Client: The target is an EthD domain-containing protein from unclassified Gemmatimonadota.

Target sequence: MPRSFFTLPLTALVVATACTKEAAPPPPAVQWAVIVLYNQPKDTAAFEKYYAEKHVPLFAAHAQEIGVTRAELVKFAVTIDGKAPTLYREADIRFASRDALERGIATPGGVTVLIGAKTN

Starting minibinder: MSRAERRRFKRALRRAAKKGPPILTFPTGETNADEPSTNVVDGEEFTLSYRDFQDVLDEMAREDGPLFVER

Modelled complex:
């Protein structure tokens, strides 16, 4: 669905008498997501311990400061046939705007808060 | 997103995952989830929407078998 259907036409300029007293409201900010994809760790128990005991608490303590408005933390389980999935976890982390996302990433330590220090 | 681009994107995701977690950014929300954005994965550029990305995740899950999602 293209956003162009909701763009105000230039014909709004035709209401010249009203324009002298009001500034147009700014357009609503577009919500943005940072998606972090974690693949199957070498040591699942160690990953889960770090995630639960260090990463999630660090995230919770600093999320507001970084500008996170919402977060959804996902764990993919093993398949019915016992095969380990390619993706292990996903984080879907929301910001109110592109600018808020960029400020959050630029915050000292912000990347570590968002994705964690542990890599596999 | 074409089928060929989906396959290329999935391969890139799998390669990038060996080096560290891929990170992607998208405009989202009910009215913006179809807006494409450009992401670099494993040194390759992909332009896709959040909805396209969700479809790719679902497709990968079907290829790996049914997944249990814990939220």
């Amino acid at each position: 669905m293209p956003r162009s259907f909701f763009t105000l036409p230039l014909t709004a300029l035709v209401v010249a008498t009203a324009c002298t007293k009001e500034a147009a409201p700014p357009p609503p900010a577009v919500q943005w997501a940072v998606i972090v994809l974690y693949n199957q760790p070498k040591d699942t128990a160690a990953f889960e311990k770090y995630y639960a005991e260090k990463h999630v608490p660090l995230f919770a303590a600093h999320a507001q400061e970084i500008g996170v408005t919402r977060a959804e933390l996902v764990k993919f389980a093993v398949t019915i046939d016992g095969k380990a999935p390619t993706l292990y976890r996903e984080a879907d982390i929301r910001f109110a705007s592109r600018d808020a996302l960029e400020r959050g990433i630029a915050t000292p330590g912000g990347v570590t808060v968002l994705i964690g220090a542990k890599t596999n | 997103m074409s089928r060929a681009e989906r396959r290329r994107f999935k391969r890139a995701l799998r390669r990038a995952a060996k080096k560290g977690p891929p990170i992607l950014t998208f405009p989202t929300g009910e009215t913006n989830a179809d807006e494409p954005s450009t992401n670099v994965v494993d040194g390759e550029e992909f332009t896709l929407s959040y909805r396209d990305f969700q479809d790719v995740l679902d497709e990968m899950a079907r290829e790996d078998g049914p997944l249990f999602v814990e939220r």

Consultant: All the structures and binding outcomes we discuss come from computation rather than measurement.

Client: What happens with F to Q at position 26 of the binder, plus D to F at position 64?

Consultant: A large predicted loss, so the start remains our reference. Binder F26 pairs its backbone with target A33 and rests against I35, while binder D64 touches target P85 and hydrogen-bonds to T86. The substitutions remove a hydrophobic ring and a hydrogen-bonding carboxylate. Either could matter, but the mutant cannot be placed reliably.

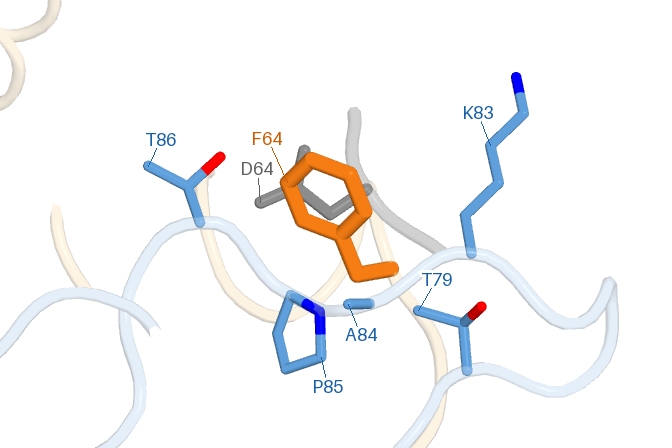
D to F at position 64 near target P85 and T86, with the old side chain gray, the new one orange and target residues blue. Each close-up shows one of several predicted models, with close polar atoms joined by dashes; the description keeps to bonds found in a majority of the models.

Client: And T to I at position 28?

Consultant: It is predicted to be tolerated, without displacing the reference. This loop residue keeps its backbone bond to target Q31 and its packing against Q31, W32 and R94. Isoleucine also reaches target A33, to no evident benefit.

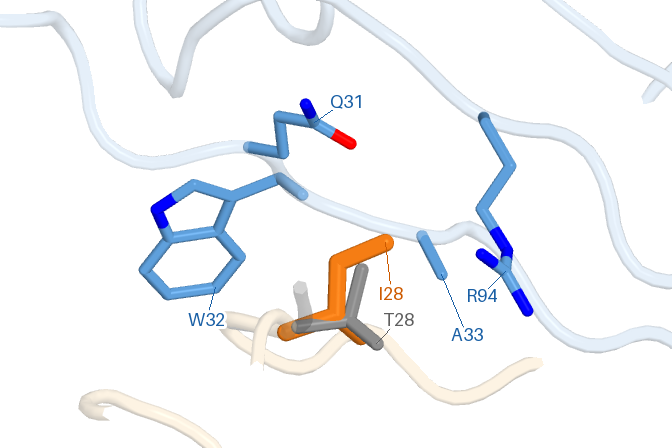
T to I at position 28, with target Q31, W32, A33 and R94.

Client: How about M to I at position 60?

Consultant: No predicted change, and the reference stays. Methionine in the binder's second helix touches target L87, whereas the shorter isoleucine finds no lasting partner. That contact seems dispensable.

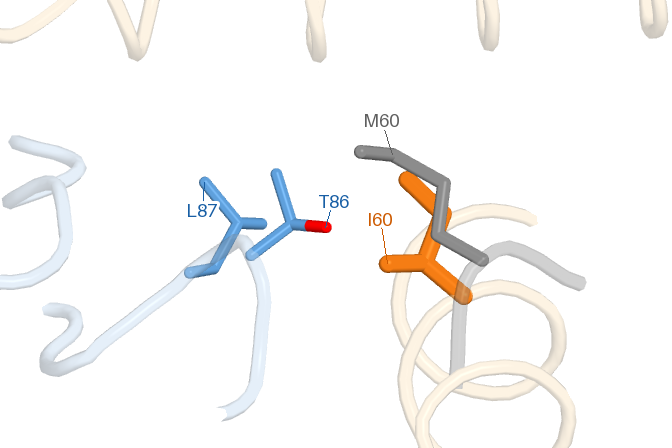
M to I at position 60, beside target T86 and L87.

Client: What of L to H at position 24 with F to M at position 68?

Consultant: This pair is predicted to be severely damaging and is dropped. Binder L24, in the first strand, pairs with target I35 and packs against L37. Histidine instead pairs with target L37 in a shifted pose, and binder P22 and I23 lose their contacts. Binder M68 only grazes target K75, giving up the backbone bond to A77. A polar side chain may upset the strand's alignment, though neither substitution is isolated.

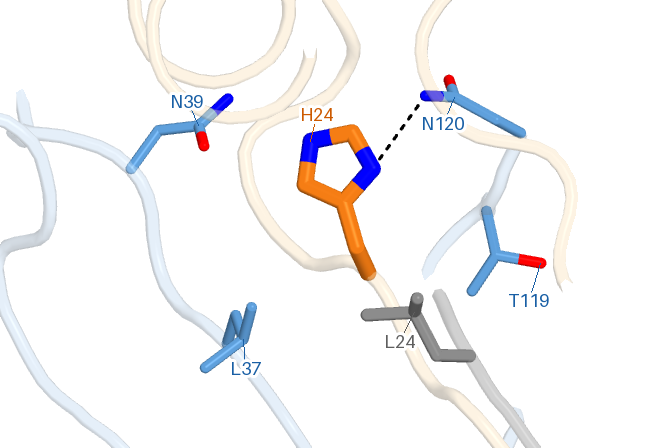
L to H at position 24 near target L37 and N39, with the old binder laid onto the new pose.

Client: And L to W at position 24 with T to M at position 25?

Consultant: A large predicted loss, leaving the reference in place. Binder L24 normally lies against target L37, and binder T25 against target W32, V34 and L101. Larger side chains may not fit, but there is no dependable pose to confirm that.

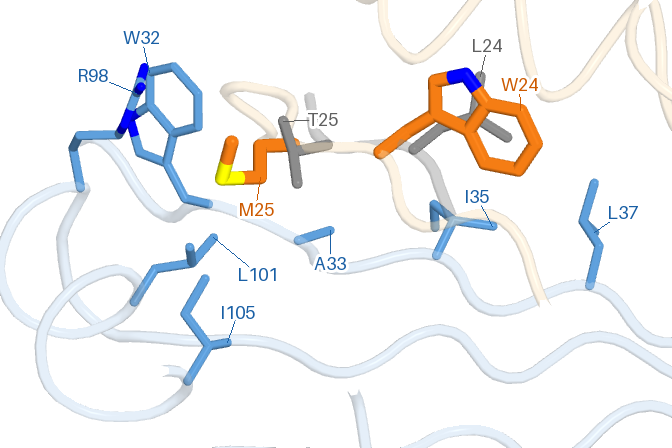
L to W at position 24 and T to M at position 25, with target W32, I35, L37 and L101.

Client: What does T to V at position 28 do?

Consultant: It brings a predicted gain and becomes the reference. Valine keeps threonine's contacts and adds target A33, while binder S37 now meets target W32. Replacing a hydroxyl with a methyl plausibly improves packing without adding bulk. Isoleucine touches the same residues without a gain, so size may matter alongside hydrophobicity.

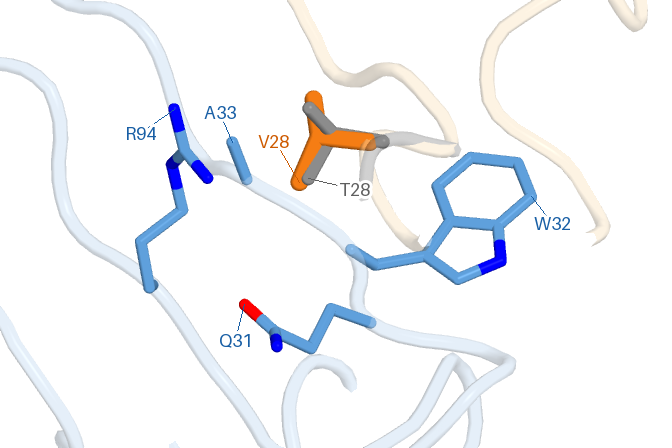
T to V at position 28, among target Q31, W32, A33 and R94.

Client: How about P to Y at position 27 with N to S at position 32?

Consultant: The predicted loss is large, so neither is kept. Binder P27 rests on target W32, and binder N32 hydrogen-bonds to the backbone of target V30 and Q31. Tyrosine may be too bulky, or serine too short, but the mutant's placement is too uncertain to tell.

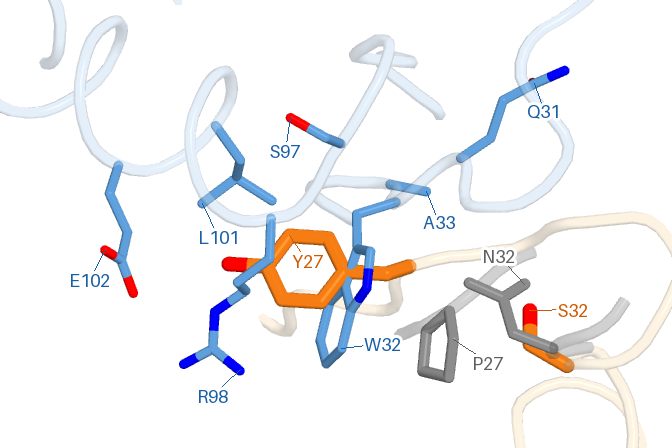
P to Y at position 27 and N to S at position 32, laid onto the earlier pose near target Q31 and W32.

Client: And E to D at position 30?

Consultant: Predicted to be neutral, so the reference holds. Glutamate in this loop only brushes target A29, and aspartate keeps the charge without making a stable contact.

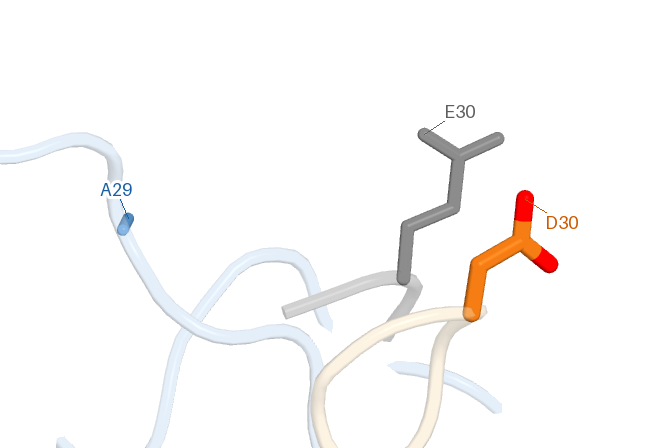
E to D at position 30, near target A29.

Client: What about P to I at position 66?

Consultant: That is predicted to be advantageous and joins V28 in the reference. Proline only skims target T79, I80 and D81, whereas isoleucine packs against target F76 and P85. Binder G65 gains a backbone bond to target I80, which binder L67 now touches too. Removing proline's constraint may let the loop settle onto this hydrophobic patch.

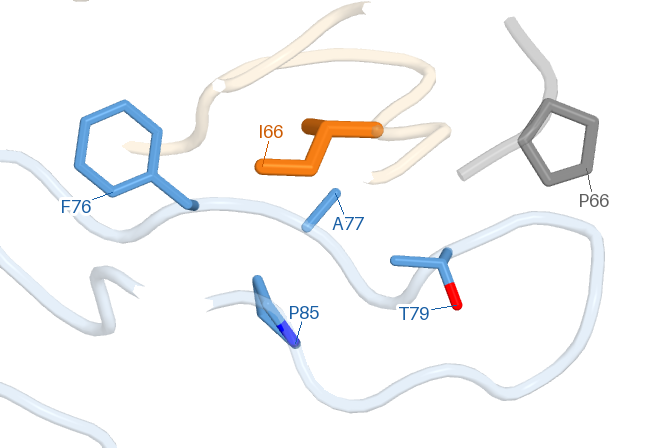
P to I at position 66 near target F76 and P85, with the old binder laid onto the new pose.

Client: And V to L at position 28 with G to D at position 29?

Consultant: A predicted loss, and the reference is unchanged. Leucine retains the backbone bond to target Q31 but packs only against R94. Binder G29's own backbone bond to target Q31 disappears, as do binder T31's bonds to target A29. The loop may need valine's shape, glycine's flexibility or both.

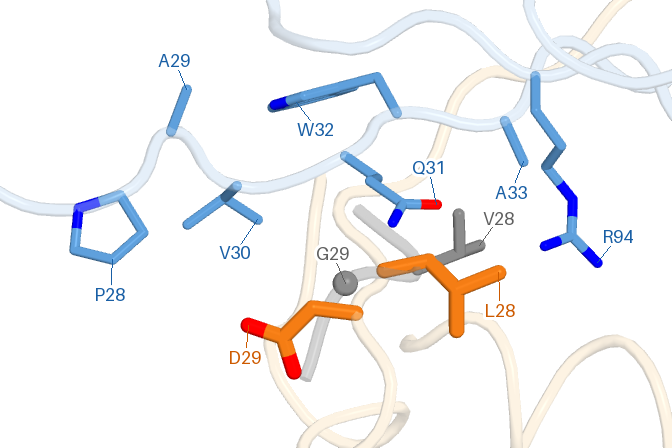
V to L at position 28 and G to D at position 29, with target V30, Q31, W32 and R94.

Client: What comes of E to V at position 30?

Consultant: It is predicted to be highly damaging, so glutamate stays. In the current reference, binder E30 pairs its backbone with target A29. Valine merely grazes target Q31 and W32, and binder G29 and T31 lose their bonds as well. Since aspartate is tolerated in the earlier background, this loop may prefer an acidic residue to a branched hydrophobic one.

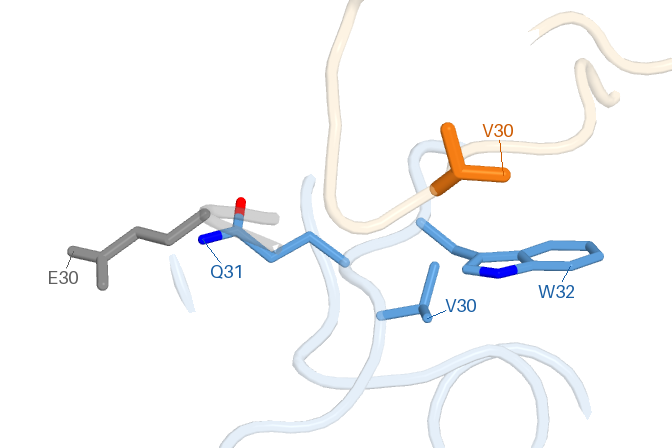
E to V at position 30 near target V30, Q31 and W32, with the old binder laid onto the new pose.

Client: And A to N at position 17?

Consultant: Essentially no predicted change, and it is not adopted. This residue in the first helix still touches target N39 but loses its hydrogen bond there. The same binder G29 and T31 bonds vanish here too, so their loss alone probably does not explain the previous mutant.

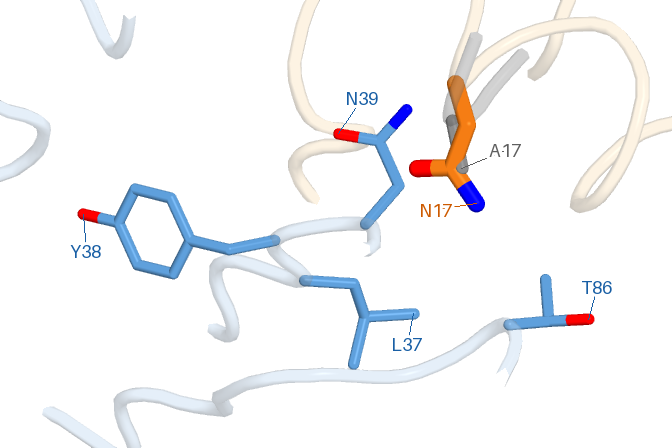
A to N at position 17, beside target Y38 and N39.

Client: How does R to K at position 71 fare?

Consultant: It is predicted to be tolerated, with the reference retained. Both side chains form a salt bridge with target E72, suggesting that either positive group serves.

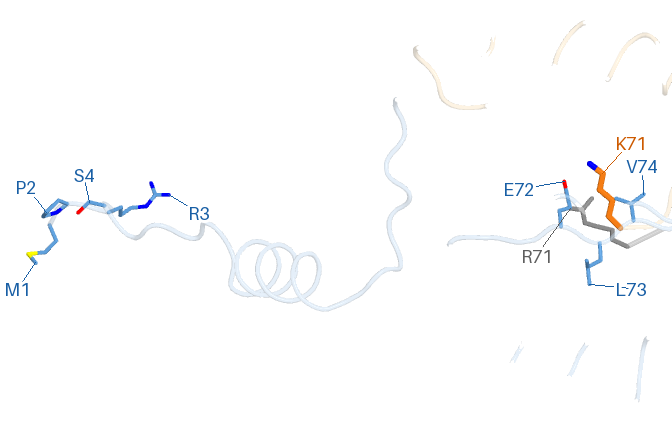
R to K at position 71, with target E72, L73 and V74.

Client: What about P to I at position 22 with T to E at position 31?

Consultant: A large predicted gain makes this mutant the reference. Like proline, binder I22 pairs with and packs against target L37, while target V36 now meets binder I23 instead of P21. Binder E31 gives up threonine's contacts with target A29, and binder G29 and N32 also lose hydrogen bonds. Isoleucine generally suits a strand better than proline, which may help, but the contacts do not explain so large a gain, and neither substitution can be credited alone.

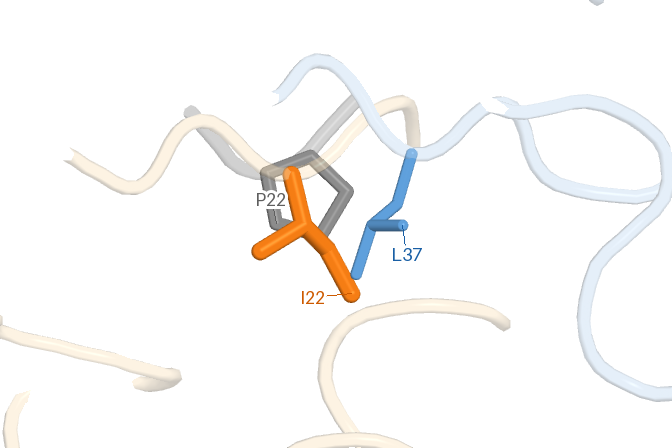
P to I at position 22, beside target L37.

Client: And L to I at position 57 with F to R at position 68?

Consultant: The prediction is about level, so the reference stands. In the second helix, binder I57 exchanges faint contacts with target L37, L87 and E90 for packing against F76. Binder R68 preserves both the backbone bond and the packing with target A77, so an aromatic ring seems unnecessary there.

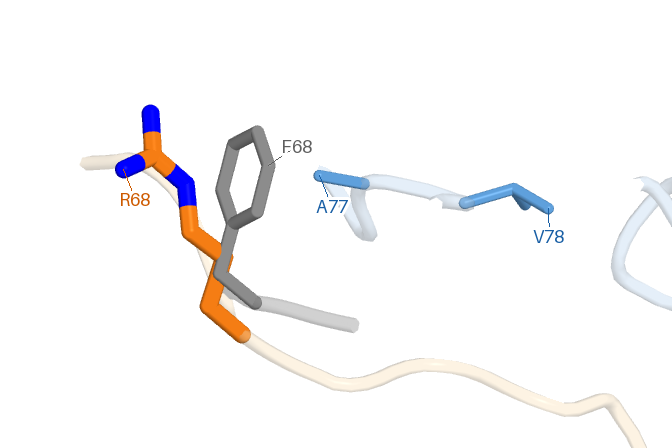
F to R at position 68, with target A77 and V78.

Client: What of K to H at position 19 with P to M at position 27?

Consultant: Together they are predicted to be tolerated, but are not carried forward. Either residue at binder position 19 scarcely reaches target N39. Binder M27 maintains the contact with target W32 and adds V30, so proline appears replaceable here.

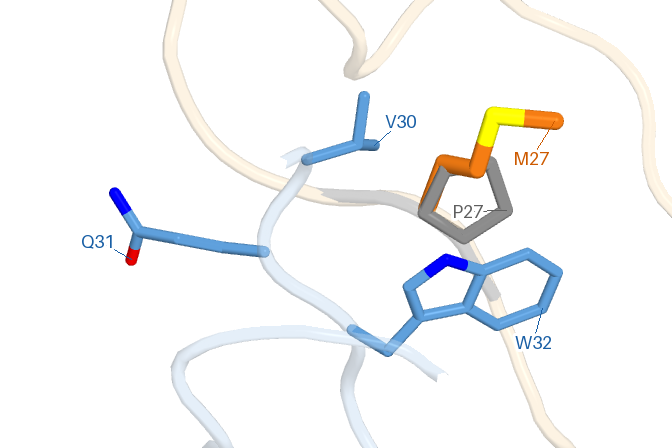
P to M at position 27, near target V30, Q31 and W32.

Client: Which design ranks best overall?

Consultant: The one combining P to I at position 22, T to V at position 28, T to E at position 31 and P to I at position 66. It shows a large predicted gain over the start, with a confidently modelled interface.

Its sequence: MSRAERRRFKRALRRAAKKGPIILTFPVGEENADEPSTNVVDGEEFTLSYRDFQDVLDEMAREDGILFVER

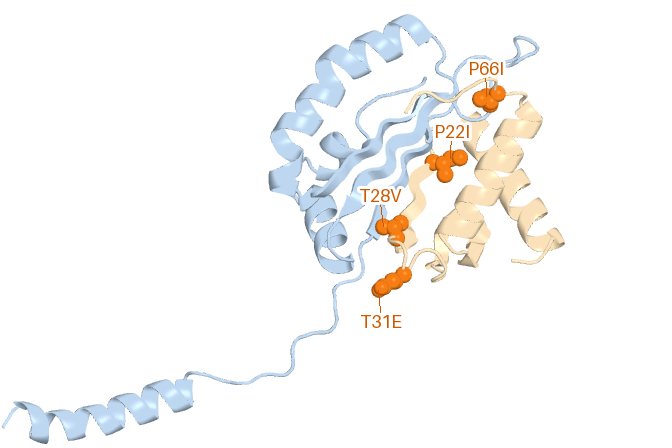
The final complex, with the target pale blue, the binder pale orange and side chains that differ from the start as orange spheres.

Client: So what does this target want from a binder?

Consultant: The predictions favor backbone pairing from binder positions 22 to 28 along target L37, I35, A33 and Q31, supported by mostly hydrophobic side chains. That means isoleucine at 22 and 23, leucine at 24, threonine at 25, phenylalanine at 26 and compact valine at 28, though the evidence for I22 comes paired with E31.

They also favor a binder tail that bonds along the backbone of target K75 to I80, with hydrophobic I66 against target P85 and a positive residue at 71 facing target E72. In the second helix, binder F53 covers target I35 and L37, binder Y50 hydrogen-bonds to target D92 and R94, and binder D64 to target T86.

Binder positions 17, 19, 57, 60 and 68 appear to allow some variation. The predictions argue against valine at 30. Less certainly, because these substitutions come in pairs, they disfavor polar residues at 24 or 26, extra bulk at 24 or 25, tyrosine at 27, leucine at 28, aspartate at 29, serine at 32 and phenylalanine at 64.